Mutating a nanobody against PTS lactose/cellobiose transporter subunit IIA

The target is PTS lactose/cellobiose transporter subunit IIA from Bacillota.

Target sequence: MNNLELSSFKIISSVGMAKSSYIEAMNAAEKGNFDLADEKIKEGEKFFSEGHEAHSGLIQQESSGDDIKLSLLLMHAEDQLMSAETIKIMAKEVIKLNNRIQNL

Starting nanobody: QLQLVESGGGLVQAGGSLRLSCTASGSTLAVGWFRQGPGKEREFVAYIDWSGTFIYYADSVKGRFTISRDNAKNTLYLQMNSLKSEDTAVYYCAASEDINSKNHIVWGKGTRVTVSS

Here is the predicted structure of the unmutated complex.
Amino acid sequence: MNNLELSSFKIISSVGMAKSSYIEAMNAAEKGNFDLADEKIKEGEKFFSEGHEAHSGLIQQESSGDDIKLSLLLMHAEDQLMSAETIKIMAKEVIKLNNRIQNL
Amino acid sequence: QLQLVESGGGLVQAGGSLRLSCTASGSTLAVGWFRQGPGKEREFVAYIDWSGTFIYYADSVKGRFTISRDNAKNTLYLQMNSLKSEDTAVYYCAASEDINSKNHIVWGKGTRVTVSS
Repeated sequence: MNNLELSSFKIISSVGMAKSSYIEAMNAAEKGNFDLADEKIKEGEKFFSEGHEAHSGLIQQESSGDDIKLSLLLMHAEDQLMSAETIKIMAKEVIKLNNRIQNL
Repeated sequence: QLQLVESGGGLVQAGGSLRLSCTASGSTLAVGWFRQGPGKEREFVAYIDWSGTFIYYADSVKGRFTISRDNAKNTLYLQMNSLKSEDTAVYYCAASEDINSKNHIVWGKGTRVTVSS
């Protein structure tokens, strides 16, 4: 029982850290620190992979015949995965824009 | 290193109330409460996201417990009403910490709640 909620909590927290890293990347680019911005994107991708791997583990349990209880917490974890991917895309565009501004 | 300190536990009669606090040494994103009853595995109690807009409770505590947070104070709360003997447990708060670009779940030392019949 607690494994599903604990797994969901781990997904949410890893994805939340990914989103935080992507936001820090944008802030770094706004200050002209593009090396730090790139580092923060890579850091966010590591956190995202952690969350995605934990989510894949739940899918494997269901595929092997173990029932997975549907819960709002798991659905929240899934919407946060999608949110992080969107923020990554936007963060990369913000970095590109700030780089172009620095070259004007 | 992030540290979490729970407080507010104690002895209370069934039907009573307690308010738990968890103070973090720094800001946190996702936080939650877990508990471990005598001879049981640690189980989920409640979760609240950073903004406080998404809140989720275990079925066993819905309608009786309320989670909240004060981000300015780095503090997480659990208001426990209509307590039952089954709520007897050590209550832990949990949050995440970035250690070497890896998410580590940080646990407090726990605060004991005993509900007498």

All structures and binding effects here are computed rather than measured, and they may be mistaken.

The first mutant carries F54->I, A95->R and S101->M, which on this prediction would make binding weaker than in the starting design, our initial baseline. Binder F54 lies against target L72, L73 and H76, whereas binder A95 and S101 hardly reach the target. Isoleucine may cover that patch less well than an aromatic ring, but the mutant cannot be placed reliably, so its contacts are unknown.

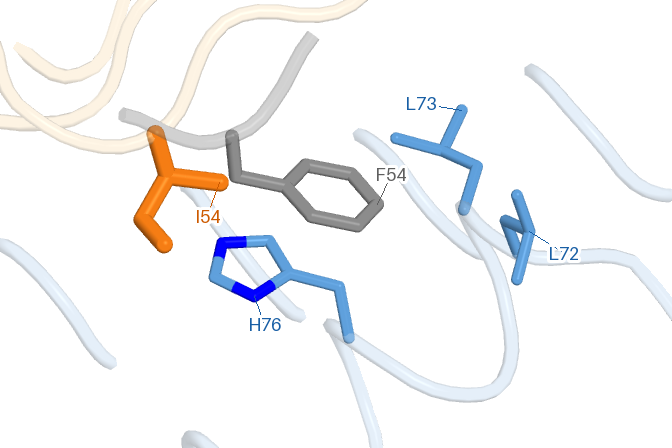
Binder mutation F54->I beside target L72, L73 and H76, with the old side chain in gray, the new one in orange and target residues in blue. These views use one predicted model apiece and draw its polar contacts as dashes; the text follows the consensus of the predictions, so the two can differ.

Computationally, the binder carrying A30->N, K102->F and N103->E binds less favorably than the baseline. Binder N103 hydrogen-bonds to target S13 and S14, rests on M17 and makes a backbone hydrogen bond to E50. No dependable pose emerges for the mutant, but adding an acid and removing a lysine near target E50 could well be electrostatically unfavorable.

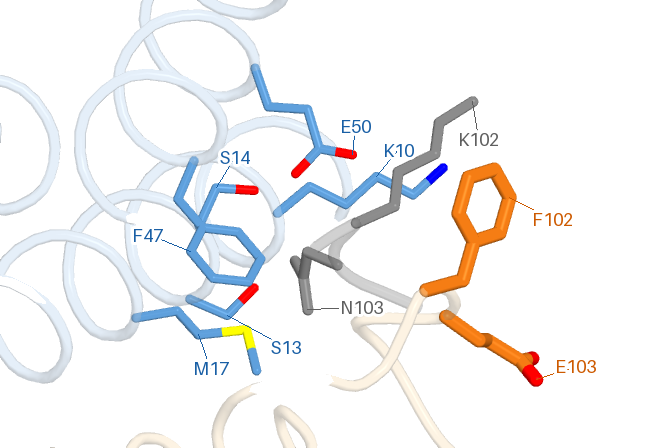
Binder mutations N103->E and K102->F, laid onto the baseline pose near target S13, S14, M17, F47 and E50.

When L29->I, G32->T and N103->D are introduced into the baseline, predicted binding is weakened. Binder L29 normally leans on target M17, and binder G32 just grazes target F9. Aspartate at binder position 103 keeps the shape of asparagine but trades its hydrogen-bond donor for a negative charge. That may again sit badly near target E50, though the mutant's placement is too uncertain to tell.

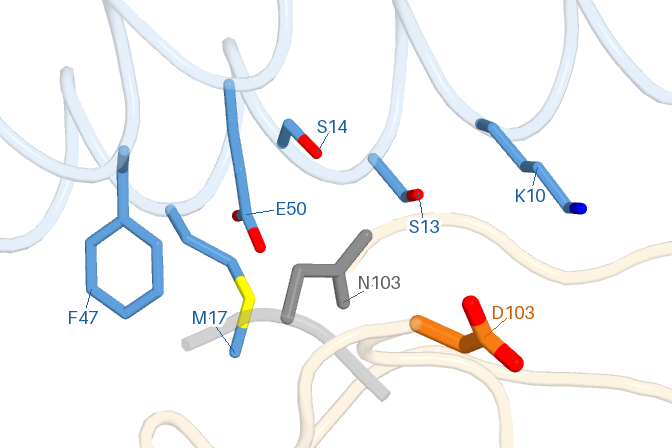
Binder mutation N103->D, laid onto the baseline pose near target S13, S14, M17 and E50.

For modelled binding, the combination of G32->F, Y56->N and N103->I is very harmful. It removes the binder tyrosine that covers target L72 and L73, along with the amide that bonds to target S13 and S14. It also puts a large ring near target F9, where there may be little room. Without a trustworthy pose, any of these could be responsible.

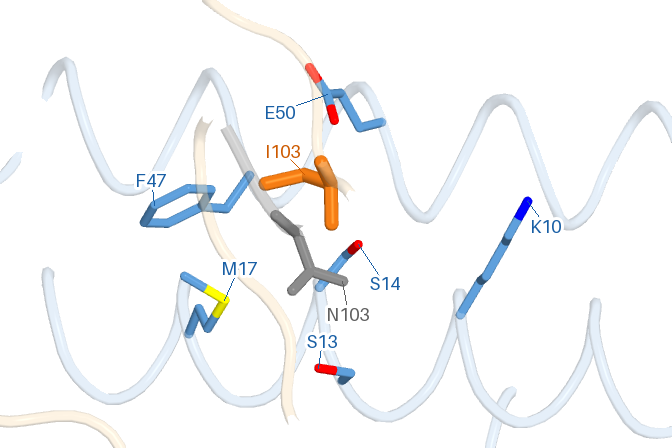
Binder mutation N103->I with target S13, S14, M17 and E50.

The pair A94->R and D98->S appears to impair predicted binding severely. Binder A94 sits against target F9, and binder D98 touches target F47 while lying close to the like-charged E43. Serine should relieve that repulsion, so I suspect the long, charged arginine beside a hydrophobic ring, although there is no reliable complex to check this against.

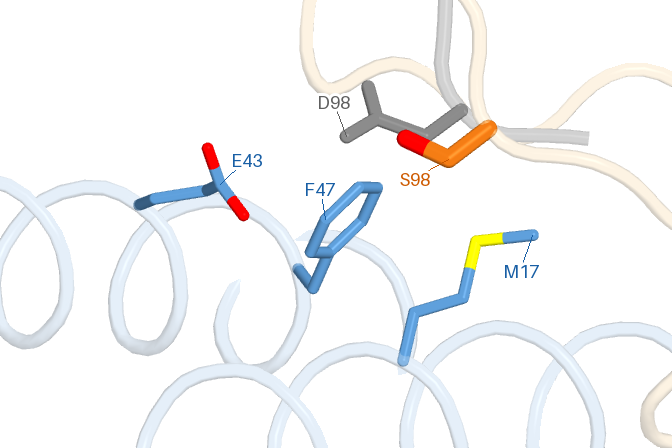
Binder mutation D98->S with target M17, E43 and F47.

With A94->L and S96->G, the prediction is for weaker binding. Leucine preserves the hydrophobic character of binder A94 but may be too big for its place against target F9. Glycine removes a binder hydroxyl near target S13 and could loosen the loop. The mutant's position is unresolved, so both ideas are tentative, and the starting design remains the baseline.

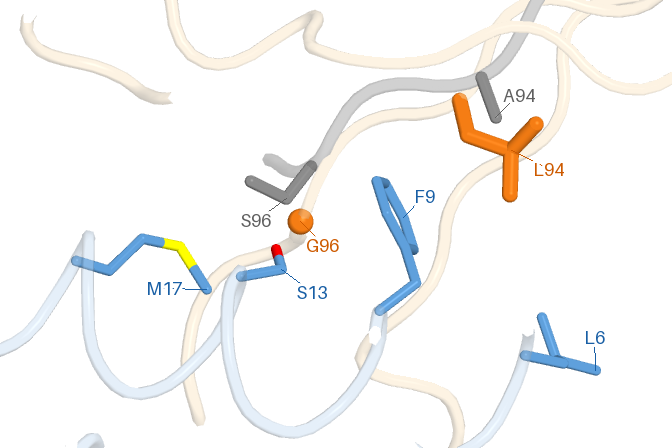
Binder mutations S96->G and A94->L with target L6, F9, S13 and M17.

The binder carrying V31->M, K102->R and N103->A compares favorably with the baseline in computed binding, and replaces it. Binder R102 lies against target E50, which the lysine only brushed. Binder A103 gives up the side-chain hydrogen bonds to target S13 and S14 but still fits against both and keeps the backbone bond to E50. Meanwhile binder S96 picks up a hydrogen bond to target S13. Binder M31 stays peripheral, so the gain plausibly comes from the two loop mutations, though neither is tested alone.

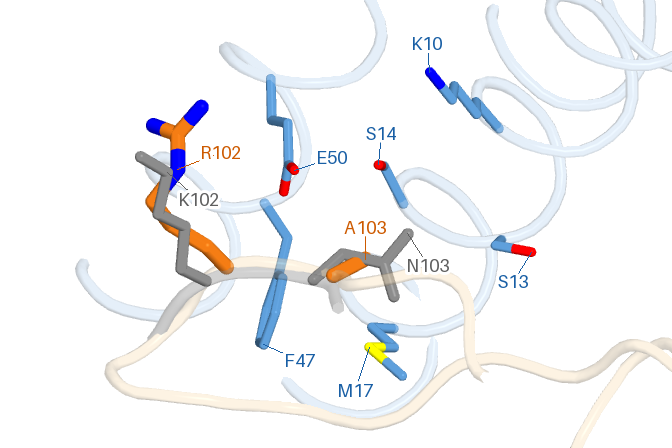
Binder mutations N103->A and K102->R with target S13, S14, M17, F47 and E50.

Introducing G32->A and D98->K improves predicted binding, and both are carried forward. The new methyl group of binder A32 meets target F9, which glycine scarcely reached. At binder position 98, reversing the charge turns a repulsion from target E43 into a salt bridge and preserves contact with F47, although the lysine comes near target K40. Better packing, better charge matching or both could account for the gain.

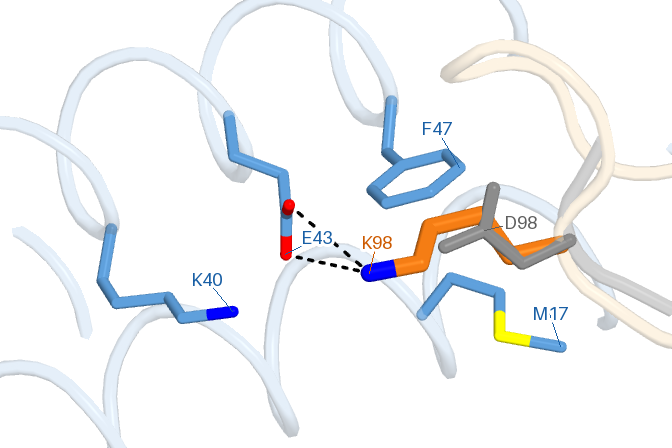
Binder mutation D98->K with target M17, K40, E43 and F47.

Together, T28->L, A32->G and H104->D are very harmful to computed binding. Binder positions 28 and 104 make no lasting target contact before or after. The visible losses are the methyl group against target F9 and the contact of binder L29 with target G16. This suggests that the alanine is useful, though the contacts hardly explain so large a drop.

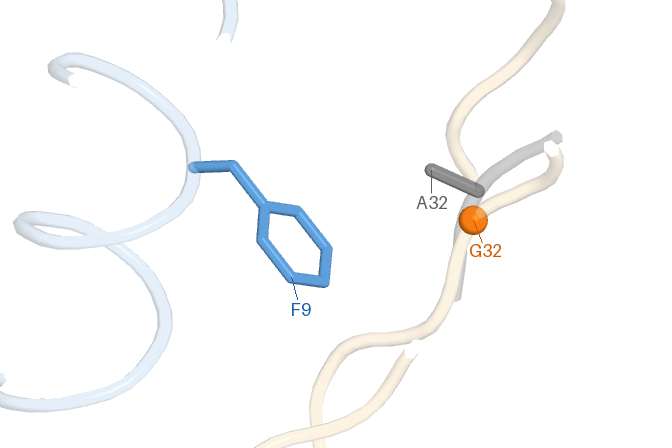
Binder mutation A32->G with target F9.

The mutant with A32->L and K98->V seems, in the model, to bind far less well. Binder L32 still touches target F9, but binder A94 loses its hold on that ring, as though the leucine were crowding it out. Binder V98 offers a hydrophobic surface to target M17 and F47 but cannot pair with E43. Overfilling the space beside target F9 is a reasonable reading, with the valine possibly contributing.

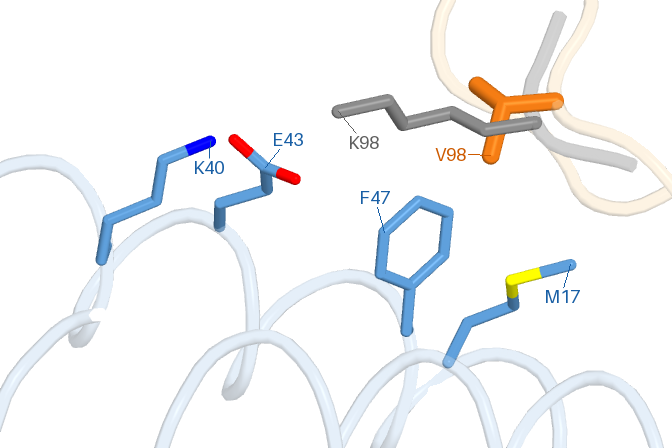
Binder mutation K98->V with target M17, K40, E43 and F47.

Combining A30->F with R102->K appears to impair predicted binding. Binder F30 spreads over target F9, I12, S13 and G16, far more than alanine covered. Yet binder L29 comes away from target G16 and M17, binder A94 leaves target F9, and binder K102 fails to keep the arginine's salt bridge to target E50. The added ring seems to gain its contacts at the expense of existing ones.

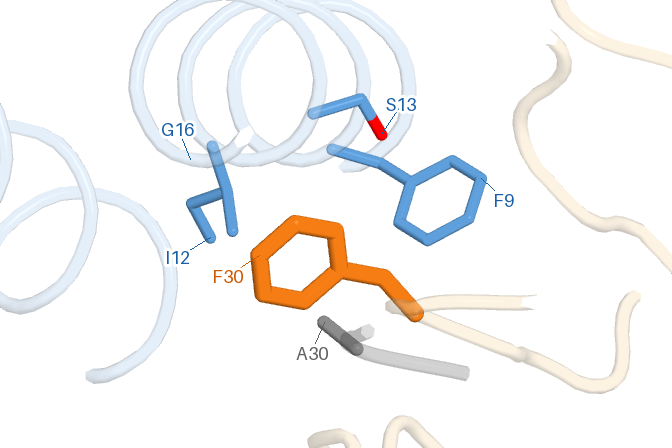
Binder mutation A30->F with target F9, I12, S13 and G16.

On this prediction, W50->P, E97->G and H104->D would make binding stronger, and this mutant becomes the baseline. Direct contacts explain little: binder position 50 has no persistent partner either way, position 97 still only skims target M17, and binder D104 just reaches target K10. Elsewhere, binder S96 settles against target S13, and binder S101 gains a backbone hydrogen bond to target K46. Binder K98 moves onto target M17, leaving both the E43 salt bridge and the repulsion from K40. Perhaps glycine lets the loop seat differently, but the three effects cannot be separated.

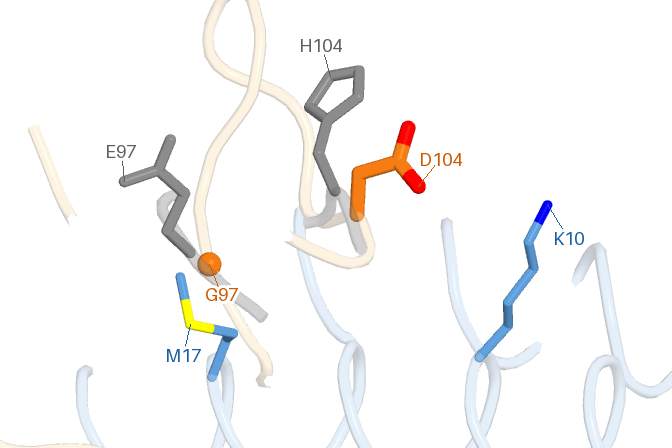
Binder mutations E97->G and H104->D with target K10 and M17.

Computationally, the binder with G97->L and I105->L compares unfavorably with this baseline. Binder L105 covers target F9 and K10 as isoleucine did, and binder L97 gains nothing against target M17. What disappears is the backbone hydrogen bond between binder S101 and target K46, which would fit a small change in the shape of the loop.

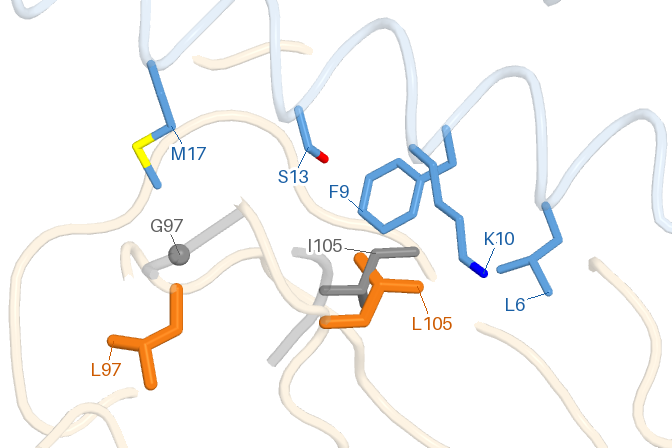
Binder mutations I105->L and G97->L with target F9, K10 and M17.

When K98->A, R102->M and A103->D go into the baseline, predicted binding is greatly weakened. All three positions lose their grip, giving up the packing on target S14, M17 and F47 and the salt bridges to E50 and E53. Binder D104 finds a hydrogen bond to target S14 but also ends up near E50. Removing two positive charges and adding a negative one probably makes the loop a poor match for this acidic stretch.

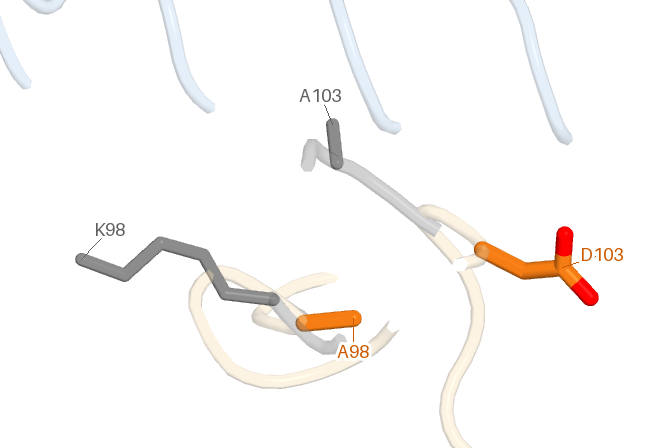
Binder mutations A103->D and K98->A, with the baseline binder laid onto the mutant's pose.

For modelled binding, the set L29->S, A30->N and S96->P is essentially inconsequential, and the baseline stays. Binder S29 loses the leucine's contacts with target G16 and M17, while binder N30 reaches target I12. Binder P96 cannot donate a hydrogen bond to target S13 but nestles against it and M17. Binder K98 also regains target E43 as binder D49 lets go of target H76. Gains and losses may simply cancel.

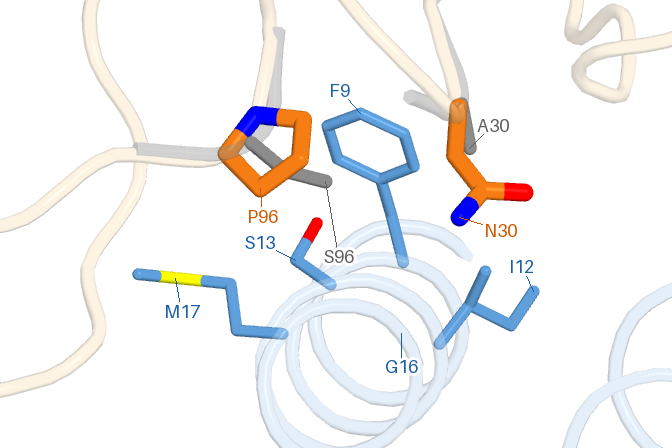
Binder mutations S96->P and A30->N with target I12, S13 and M17.

The mutations L29->W, A95->R and S101->I seem to hurt predicted binding badly. Binder W29 keeps target G16 but exchanges M17 for K19, and binder R95 makes no more of target F9 than alanine did. The backbone bond from binder position 101 to target K46 goes, as does the hydrogen bond from binder S96 to target S13. The added bulk may distort the loop or its support within the nanobody.

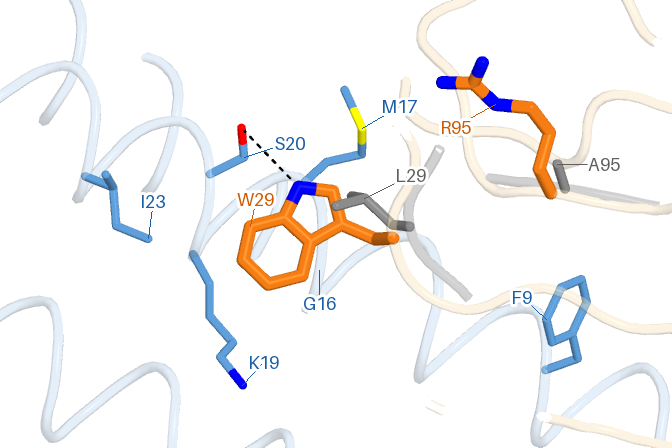
Binder mutations L29->W and A95->R with target F9, G16, M17 and K19.

Taken together, A30->V, A32->G and R102->K appear to impair computed binding. Binder V30 gains packing against target F9, I12 and S13. However, binder G32 largely withdraws from target F9, binder K102 lacks the salt bridges to target E50 and E53, and binder D49 loses target H76. Lysine keeps the charge, so the reach and broad guanidinium group of arginine may be what engages those glutamates.

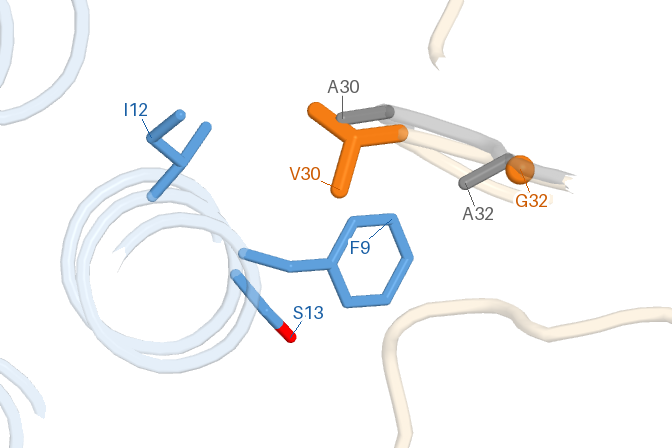
Binder mutations A30->V and A32->G with target F9, I12 and S13.

By this prediction, A32->G, I55->T and S96->A would make binding weaker. Binder position 55 has no stable target contact with either side chain. Binder A96 still touches target S13 but has no hydroxyl to bond with it, and glycine again gives up the packing against target F9. Either loss could matter, as could the parting of binder F54 from target L73.

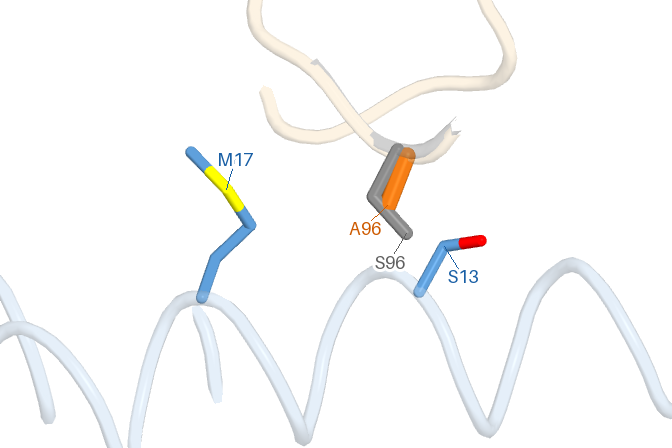
Binder mutation S96->A with target S13 and M17.

The best design overall is therefore the baseline carrying V31->M, G32->A, W50->P, E97->G, D98->K, K102->R, N103->A and H104->D. It is predicted to bind far better than the starting nanobody, and its interface is modelled with confidence.

Final nanobody: QLQLVESGGGLVQAGGSLRLSCTASGSTLAMAWFRQGPGKEREFVAYIDPSGTFIYYADSVKGRFTISRDNAKNTLYLQMNSLKSEDTAVYYCAASGKINSRADIVWGKGTRVTVSS

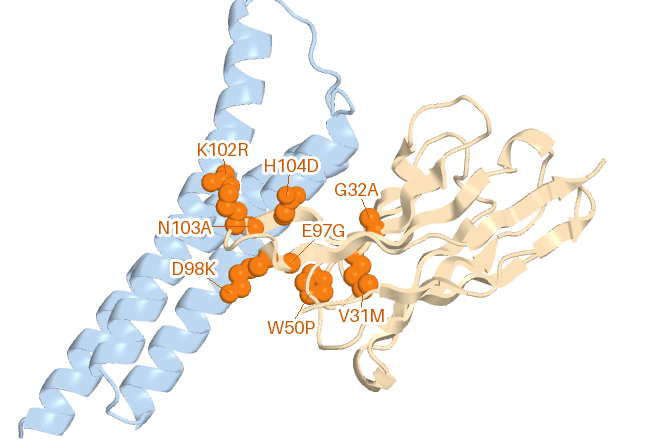
The whole final complex, with the target in pale blue, the binder in pale orange and side chains that differ from the start as orange spheres.

For this target, the predictions favor a binder that covers the exposed hydrophobic faces of its helices with aromatic and aliphatic side chains. Binder F34 and W107 lie on target L6, while binder F44, Y47, F54 and Y56 share the patch formed by target L72, L73 and H76. Binder Y47 and D49 also hydrogen-bond to that histidine, and binder L29 covers target G16 and M17. Target F9 is surrounded by binder A32, Y47, A94 and I105. Alanine seems the best fit tried at binder positions 32 and 94, although every mutant changes several residues, so such preferences remain inferences.

In the long binder loop, the predictions favor serine at 96 bonding to target S13, with proline tolerated in one combination, and glycine at 97. Lysine at 98 lies along target M17 and F47, and its salt bridge to E43 appears dispensable. Serine at 101 and a small, neutral alanine at 103 go with backbone hydrogen bonds to target K46 and E50, and arginine at 102 pairs with target E50 and E53. The things to avoid in the binder are glycine at 32, bulk at 32 or 94, arginine at 95, an acid at 103, loss of the arginine at 102 or the rings at 54 and 56, and large side chains at 29 or 30 that add contacts while displacing those already there.